# Side-chain replacements in a minibinder for a calponin-homology domain

The starting design was an 89-residue helical minibinder, modelled against a calponin-homology (CH) domain-containing protein from Euteleostomi.

Target: MATQGNKTEGGTDEEFNDIIKWRSDEHDSVQKKTFTKWINAQFSKTGKTPIKDMFSDLKDGKKLLDLLEGLTGSVLTKEKGSTRVHALNNVNKALQVLHQNNVELVNIGGTDIVDGNHKLTLGLIWSIILHWQVSTQACRQLLCTFKLSMYIFT

Starting design: SEEEEKIKRAMEIIKEIAKILKDESEDAEEFQQGAMVLVSMIQDADDEEDKEDILEYLYYFLMEAFEKKGVENPEEKAKEKVELLKELL

Backbone model:
Amino acid sequence: MATQGNKTEGGTDEEFNDIIKWRSDEHDSVQKKTFTKWINAQFSKTGKTPIKDMFSDLKDGKKLLDLLEGLTGSVLTKEKGSTRVHALNNVNKALQVLHQNNVELVNIGGTDIVDGNHKLTLGLIWSIILHWQVSTQACRQLLCTFKLSMYIFT
Amino acid sequence: SEEEEKIKRAMEIIKEIAKILKDESEDAEEFQQGAMVLVSMIQDADDEEDKEDILEYLYYFLMEAFEKKGVENPEEKAKEKVELLKELL
């Protein structure tokens, strides 16, 4: 029987894996850019310096605490040192504040953030955005219009 | 006024997204909420470059949602909704 192996054998496996990795990297890059801009927009409102790289700049927990101070209105003290234990204490404090505000976090621990885990850092920030962006004037206008339309037309 | 009209039309597009999702499961509600949040971020943006960046993320967000729900031609449908929102926002 004649074989049909004209497109997928050998080298195409590596090219296919490279294409899949490239698409995943592009999506993560767009997520990173969007989330970074959202964080820096919050910092602009509170006079904090912007972050440049969310995966490295959030690792010590200090910028996370700055972000949560602005979002909650509470004072959140930071560790004065810069060791890994200080970073972990800051991040765990931020995670505790999120828990107290009913932000659901699945499988995200303080060490994941201190270690700069990309997926879990993105997941953390998305959960924060979902929780607090809903309370903005723009989102409240959308939600009010949506609920009113559902009520009137049901 | 002009802003109220843009919000009404954006809500119509969000309703169409909900219909495309076809499912009242918790996943469908999360995708709808995510879309509303991203649209609100576009409205809050001051810079056109920032708006375009968020629109690009919204495209990937919707494409992934439509793929997960088994919607036909998810890339084409996601692009269509994003282009409509781009004109409004």

Binder helix 1 lay against target Leu142 and Phe146. Helix 2 covered a largely nonpolar surface that included target Trp38, Trp126 and Leu130, and hydrogen-bonded to Gln133. Helix 3 ran along the target helix bearing Glu26, Val30, Lys33 and Lys37.

All structures and effects came from computation, not experiment. Each mutant was compared with the best design so far, called the working design. Replacements always refer to binder residues.

## 1. Position 49

After Glu49→Trp, the modelled interface was plausibly less stable. In helix 3, the glutamate had only grazed target Lys37, whereas tryptophan packed against it. The added contact may not have repaid the loss of a negative charge near that lysine.

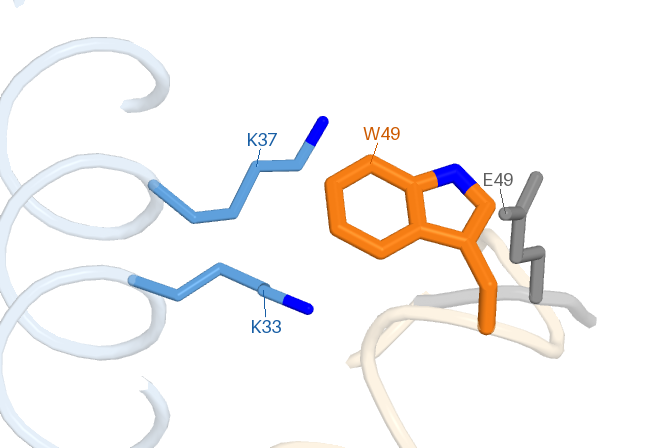
Glu49→Trp beside target Lys33 and Lys37, with the old side chain gray, the new one orange and target residues blue. Dashes in these pictures mark polar contacts in a single prediction; some don't hold up in repeat predictions, and the text doesn't count them.

## 2. Positions 3, 43, 44 and 60

Should the binder carry Glu3→Asp, Gln43→Arg, Asp44→Ala and Tyr60→Asp, its affinity was predicted to fall sharply. The mutant could not be placed reliably. Tyr60 had hydrogen-bonded to target Glu26 and packed against His27 and Val30; aspartate would offer less surface and might repel Glu26. Alanine also could not keep Asp44's hydrogen bond to target Gln133, so no single cause was established.

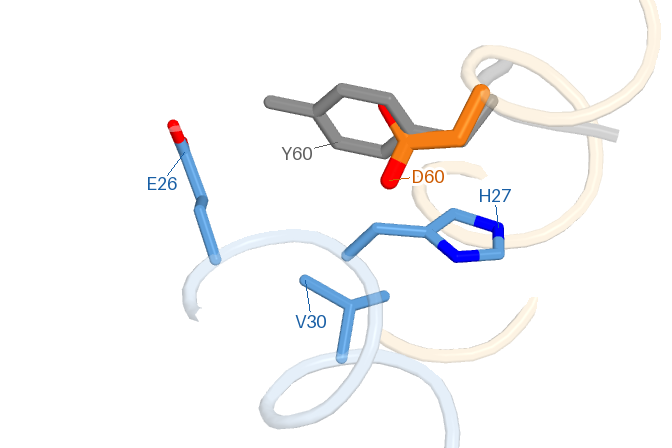
Tyr60→Asp, laid onto the earlier pose, with target Glu26, His27 and Val30.

## 3. Positions 37, 43, 54 and 57

Val37→Asp, Gln43→Arg, Ile54→Val and Tyr57→Arg together greatly weakened predicted binding, leaving no dependable pose. Val37 had rested on target Leu130 and Gln133, and Tyr57 on Val30, Gln31, Thr34 and Phe35. Burying charges against these uncharged surfaces was probably costly, although the other replacements may have contributed.

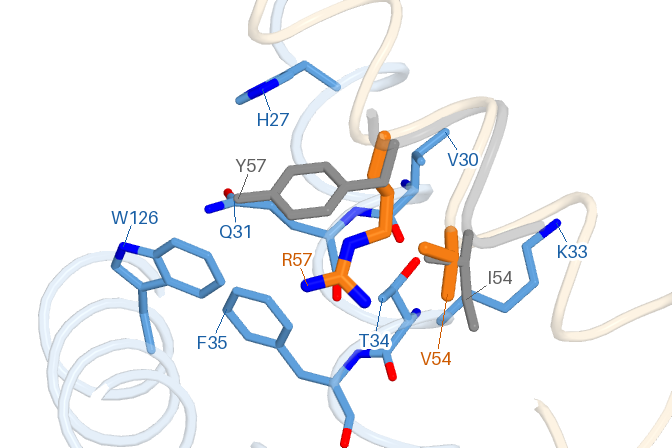
Tyr57→Arg and Ile54→Val, laid onto the earlier pose, with target Val30, Gln31, Thr34 and Phe35.

## 4. Positions 7, 56 and 61

Ile7→Glu, Glu56→Asp and Phe61→Arg likely made a looser binder, according to the prediction. Position 7, in helix 1, lost target Gln141 and now held a charge against nonpolar Leu142, a possible penalty. Asp56 stayed on target Val30, while Arg61 gained packing on Trp126 and binder Met63 on Arg23. These gains evidently did not compensate.

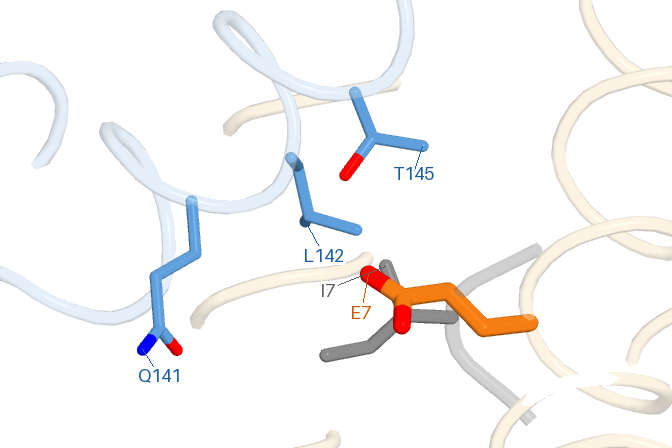
Ile7→Glu with target Gln141, Leu142 and Thr145.

## 5. Positions 10, 50 and 56

With Ala10→Ile, Asp50→Lys and Glu56→Gly, the computed interface was plausibly far less stable, and its arrangement became uncertain. Asp50 had formed a salt bridge with target Lys37, which lysine would be expected to repel. Glycine removed the side chain that had touched target Val30 and may also have loosened helix 3.

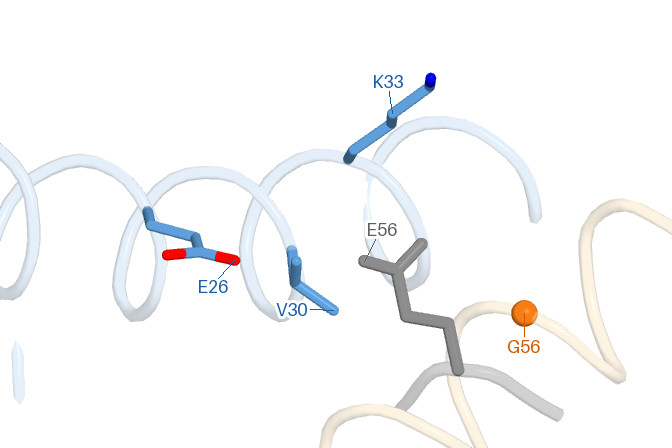
Glu56→Gly with target Glu26, Val30 and Lys33.

## 6. Positions 38, 44 and 57

A binder carrying Leu38→Ile, Asp44→Met and Tyr57→Glu was expected to lose much of its affinity. No convincing complex emerged. Leu38 had packed on target Trp126 and Asp44 had bonded to Gln133, so both may have mattered. Position 57 again received a charge, probably ill suited to the surface around target Val30 and Phe35.

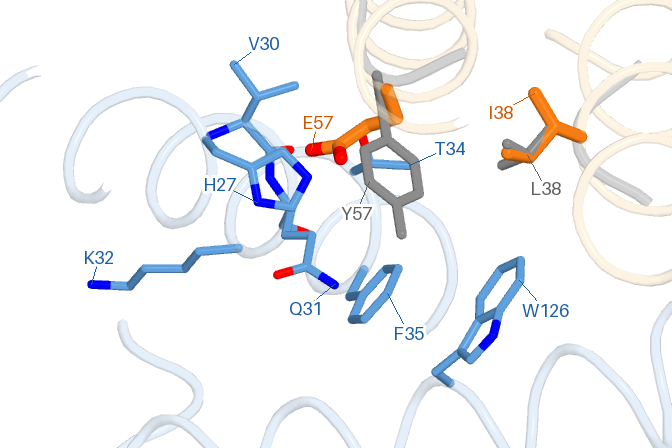
Tyr57→Glu and Leu38→Ile, laid onto the earlier pose, with target Val30, Thr34, Phe35 and Trp126.

## 7. Position 57

Tyr57→Val alone strengthened predicted binding, and this mutant became the working design. Valine kept target Val30, Gln31 and Thr34 but gave up Phe35 and the hydrogen bond to Gln31. Elsewhere, binder Val37 reached target Trp126, Met36 reached Cys139, and Lys8 reached Phe146, while helix 1 lost its hold on Gln141, Thr145 and Ser149. A compact nonpolar side chain may have let helix 2 settle more closely.

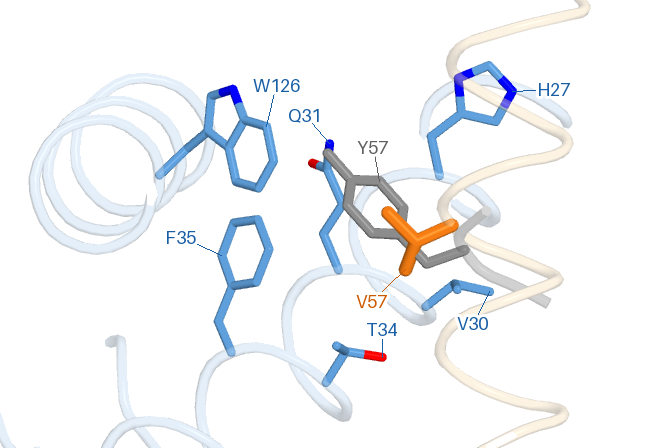
Tyr57→Val with target Val30, Gln31, Thr34 and Phe35.

## 8. Position 11

Met11→Leu likely left the modelled binder neither tighter nor looser, and it was not retained. Leucine kept target Phe146 and added Thr145, and binder Lys15 reached Met150. However, the recently gained contacts of binder Lys8 and Met36 disappeared. Either nonpolar side chain seemed adequate at this helix 1 position.

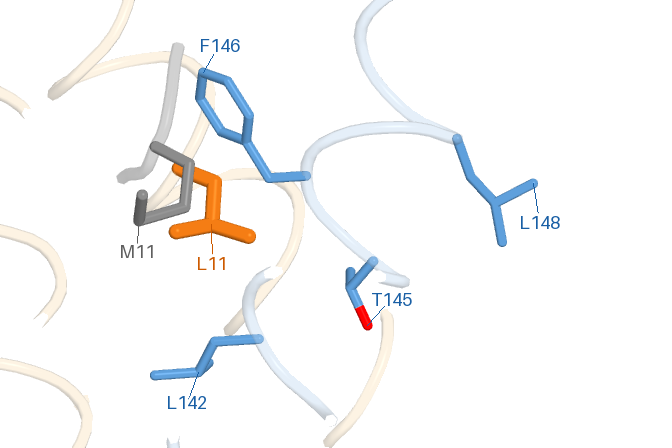
Met11→Leu with target Leu142, Thr145 and Phe146.

## 9. Positions 4, 44, 50 and 75

The predicted interface after Glu4→Leu, Asp44→Asn, Asp50→Gln and Glu75→Lys was plausibly less stable. Asn44 lost the hydrogen bond to target Gln133, Gln50 touched Lys37 without a salt bridge, and Lys75, in helix 4, lost the salt bridge to Arg23. The pose also shifted. Removing acidic partners for the target's basic residues was a reasonable, though unisolated, explanation.

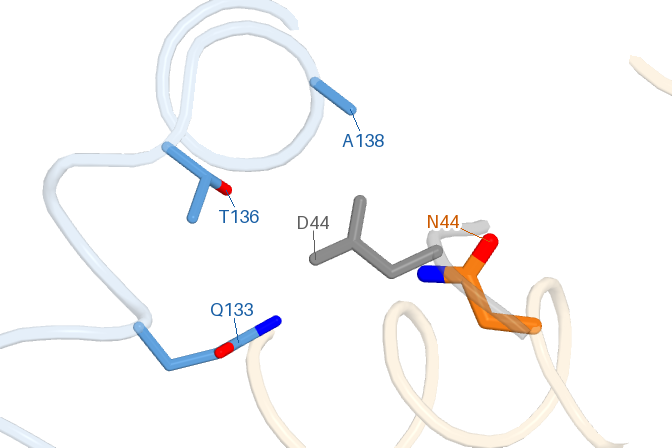
Asp44→Asn with target Gln133, Thr136 and Ala138.

## 10. Positions 15, 33, 54 and 63

Given Lys15→Val, Gln33→Lys, Ile54→Ala and Met63→Leu, the binder's affinity was predicted to rise, and all four entered the working design. Lys15 had touched target Leu148; in a shifted pose, valine nestled against Phe146, Ser149, Met150 and Phe153. Binder Glu12 and Ile14 joined it on this largely nonpolar patch, and Met11 regained target Thr145, though a few contacts elsewhere lapsed.

The other three replaced positions scarcely met the target before or after. Val15 was therefore the most plausible contributor, but it was not tested alone.

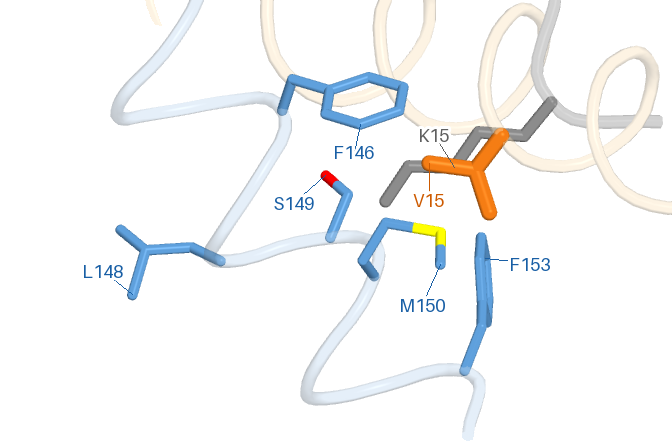
Lys15→Val with target Phe146, Ser149, Met150 and Phe153.

## 11. Positions 7, 36 and 73

Ile7→Met, Met36→Val and Asn73→Leu weakened binding in the model. In helix 2, Val36 kept target Leu142 and Leu143 but traded Phe146 for Cys139. Met7 and the loop residue Leu73 made only glancing contact. Binder Lys19 lost a hydrogen bond to the backbone of target Phe153, but these changes did not identify a culprit.

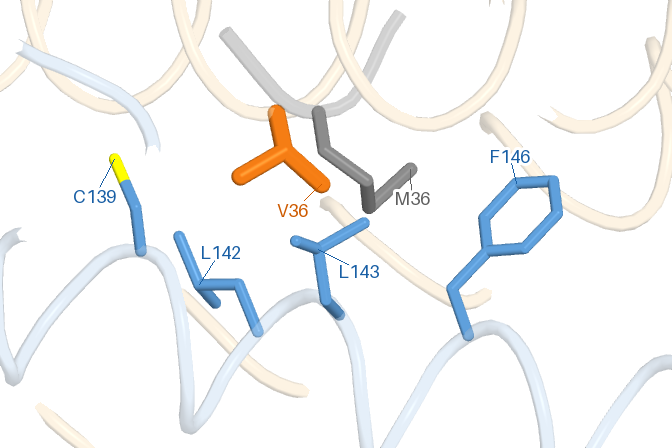
Met36→Val with target Cys139, Leu142, Leu143 and Phe146.

## 12. Positions 8, 37 and 59

Lys8→His, Val37→Ile and Tyr59→Trp likely gave a much looser binder, for which no trustworthy pose was predicted. Val37 had sat among target Trp126, Leu130, Gln133 and Val134, where even an extra methyl group might cause crowding. Lys8 and Tyr59 had made little or no target contact, but indirect effects could not be excluded.

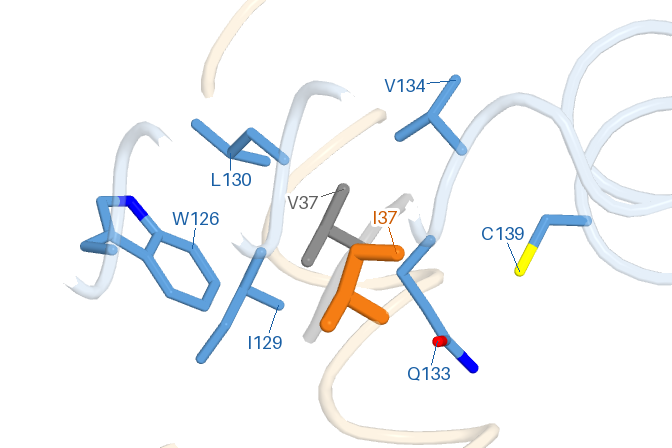
Val37→Ile with target Trp126, Leu130, Gln133 and Val134.

## 13. Position 41

After Met41→Leu, the computed interface was plausibly as stable as before, so methionine stayed. Leucine preserved the packing on target Trp38 and added Gln133, to which binder Asp44 again hydrogen-bonded. Losses at binder Ile14, Lys19 and Val37 apparently offset the gains. Similar nonpolar bulk seemed to serve equally well here.

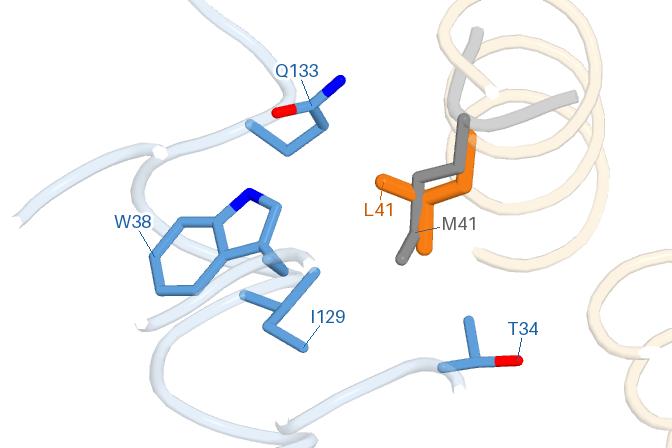
Met41→Leu with target Thr34, Trp38, Ile129 and Gln133.

## 14. Position 83

Should the binder carry Glu83→Arg, its affinity was expected to fall. Neither side chain, in helix 4, touched the target consistently. Nevertheless, binder Val15 lost target Ser149, Met36 lost Leu142, and Lys19 lost its bond to Phe153. The contacts did not reveal how the charge reversal produced these effects.

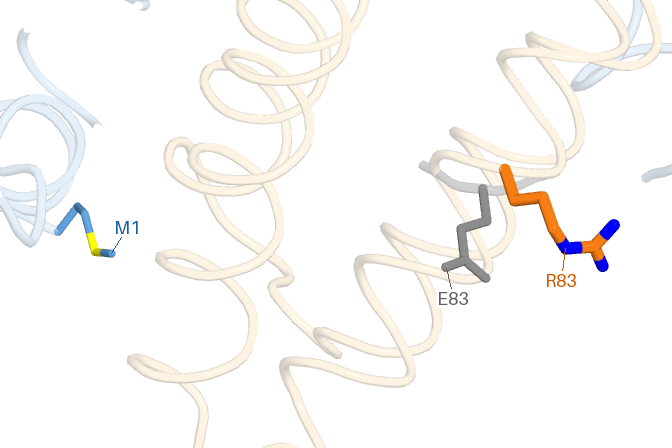
Glu83→Arg with target Met1.

## 15. Positions 39, 53, 57 and 79

Val39→Tyr, Asp53→Lys, Val57→Tyr and Lys79→Trp severely weakened predicted binding and left the pose unresolved. Val39 had packed on target Leu142, where tyrosine might not fit. Lys53 would bring positive charge near target Lys33, an earlier salt-bridge partner of Asp53. Restoring Tyr57 reversed a favorable replacement, but the starting design had accommodated that ring, so it was unlikely to be the whole cause.

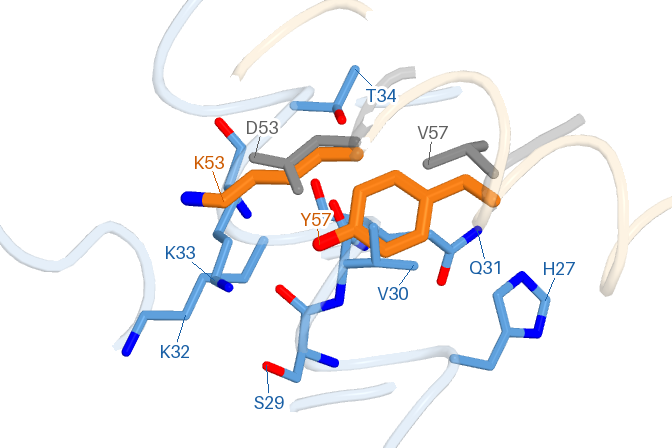
Val57→Tyr and Asp53→Lys, laid onto the earlier pose, with target Val30, Gln31, Lys33 and Thr34.

## 16. Positions 12, 32 and 41

Glu12→Lys, Gln32→Ile and Met41→Ser likely made the binder far looser in the model. Lys12 no longer touched target Phe153, and Ser41 lost Trp38. Ile32 added target Leu142 to its contacts with Leu143 and Phe146, but the pose shifted and binder Met11 and Ile14 left Phe146. Because leucine had been tolerated at position 41, small, polar serine may have failed to supply the necessary bulk.

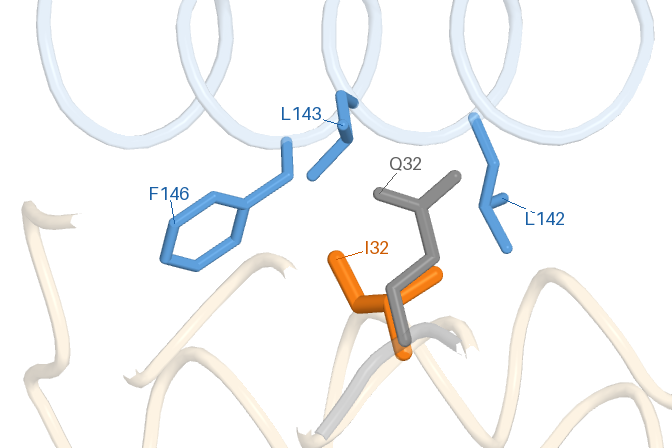
Gln32→Ile, with the old binder laid onto the new pose, beside target Leu142, Leu143 and Phe146.

## 17. Positions 12, 36 and 56

Following Glu12→Gln, Met36→Val and Glu56→Lys, the predicted interface was plausibly more stable, and all three were kept. Glu56 had lain close to the like charge of target Glu26; lysine formed a salt bridge with it while still packing on Val30. Binder Tyr60 hydrogen-bonded to Glu26 but left Val30, and Met41 gained target Ile129.

Gln12 remained on target Phe153, and Val36 made the same trade as in mutant 11, which had fared worse. Turning repulsion into attraction at position 56 was thus the likeliest explanation, though it was not isolated.

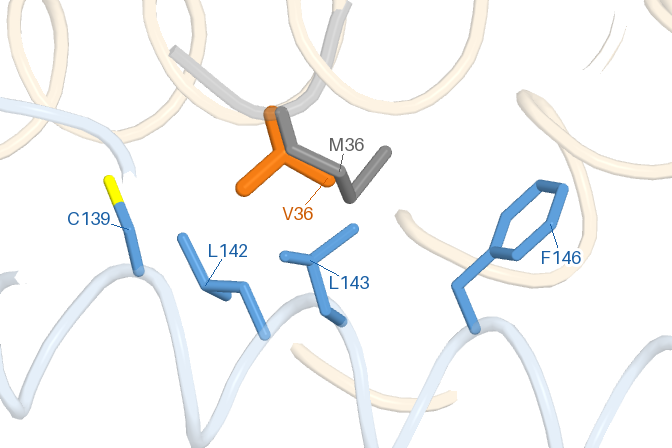
Met36→Val with target Cys139, Leu142, Leu143 and Phe146.

## The final design

Mutant 17 was the best design overall, with a confidently modelled interface and far stronger predicted binding than the start. It carried Glu12→Gln, Lys15→Val, Gln33→Lys, Met36→Val, Ile54→Ala, Glu56→Lys, Tyr57→Val and Met63→Leu.

Final sequence: SEEEEKIKRAMQIIVEIAKILKDESEDAEEFQKGAVVLVSMIQDADDEEDKEDALKVLYYFLLEAFEKKGVENPEEKAKEKVELLKELL

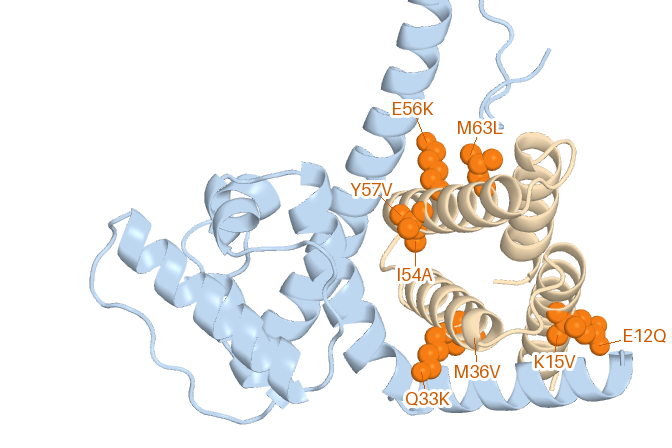
The final complex, with the target pale blue, the binder pale orange and side chains differing from the start as orange spheres.

## What the target wants from a binder

The predictions favored nonpolar side chains of modest size across the interface. Binder Met11, Ile14 and Val15 covered target Phe146, with Val15 extending to Met150 and Phe153. In helix 2, Val36 met target Leu142 and Leu143, Val37 and Leu38 met Trp126, and Met41 met Trp38. Leucine served equally at positions 11 and 41, while valine outperformed tyrosine at 57.

Around this core, the models favored complementary polar groups: binder Asp50 opposite target Lys37, Lys56 and Tyr60 opposite Glu26, Glu67 and Glu75 opposite Arg23, and Ser40 hydrogen-bonded to Gln133.

They disfavored charges at binder positions 37 and 57, added bulk at 37 and 39, a small polar residue at 41, loss of Tyr60, and lysine at 50 or 53. These cautions came from combined replacements and remained inferences. Trp49 and Arg83 were each unfavorable alone, showing that neither added contact nor distance from the interface made a replacement safe in the models.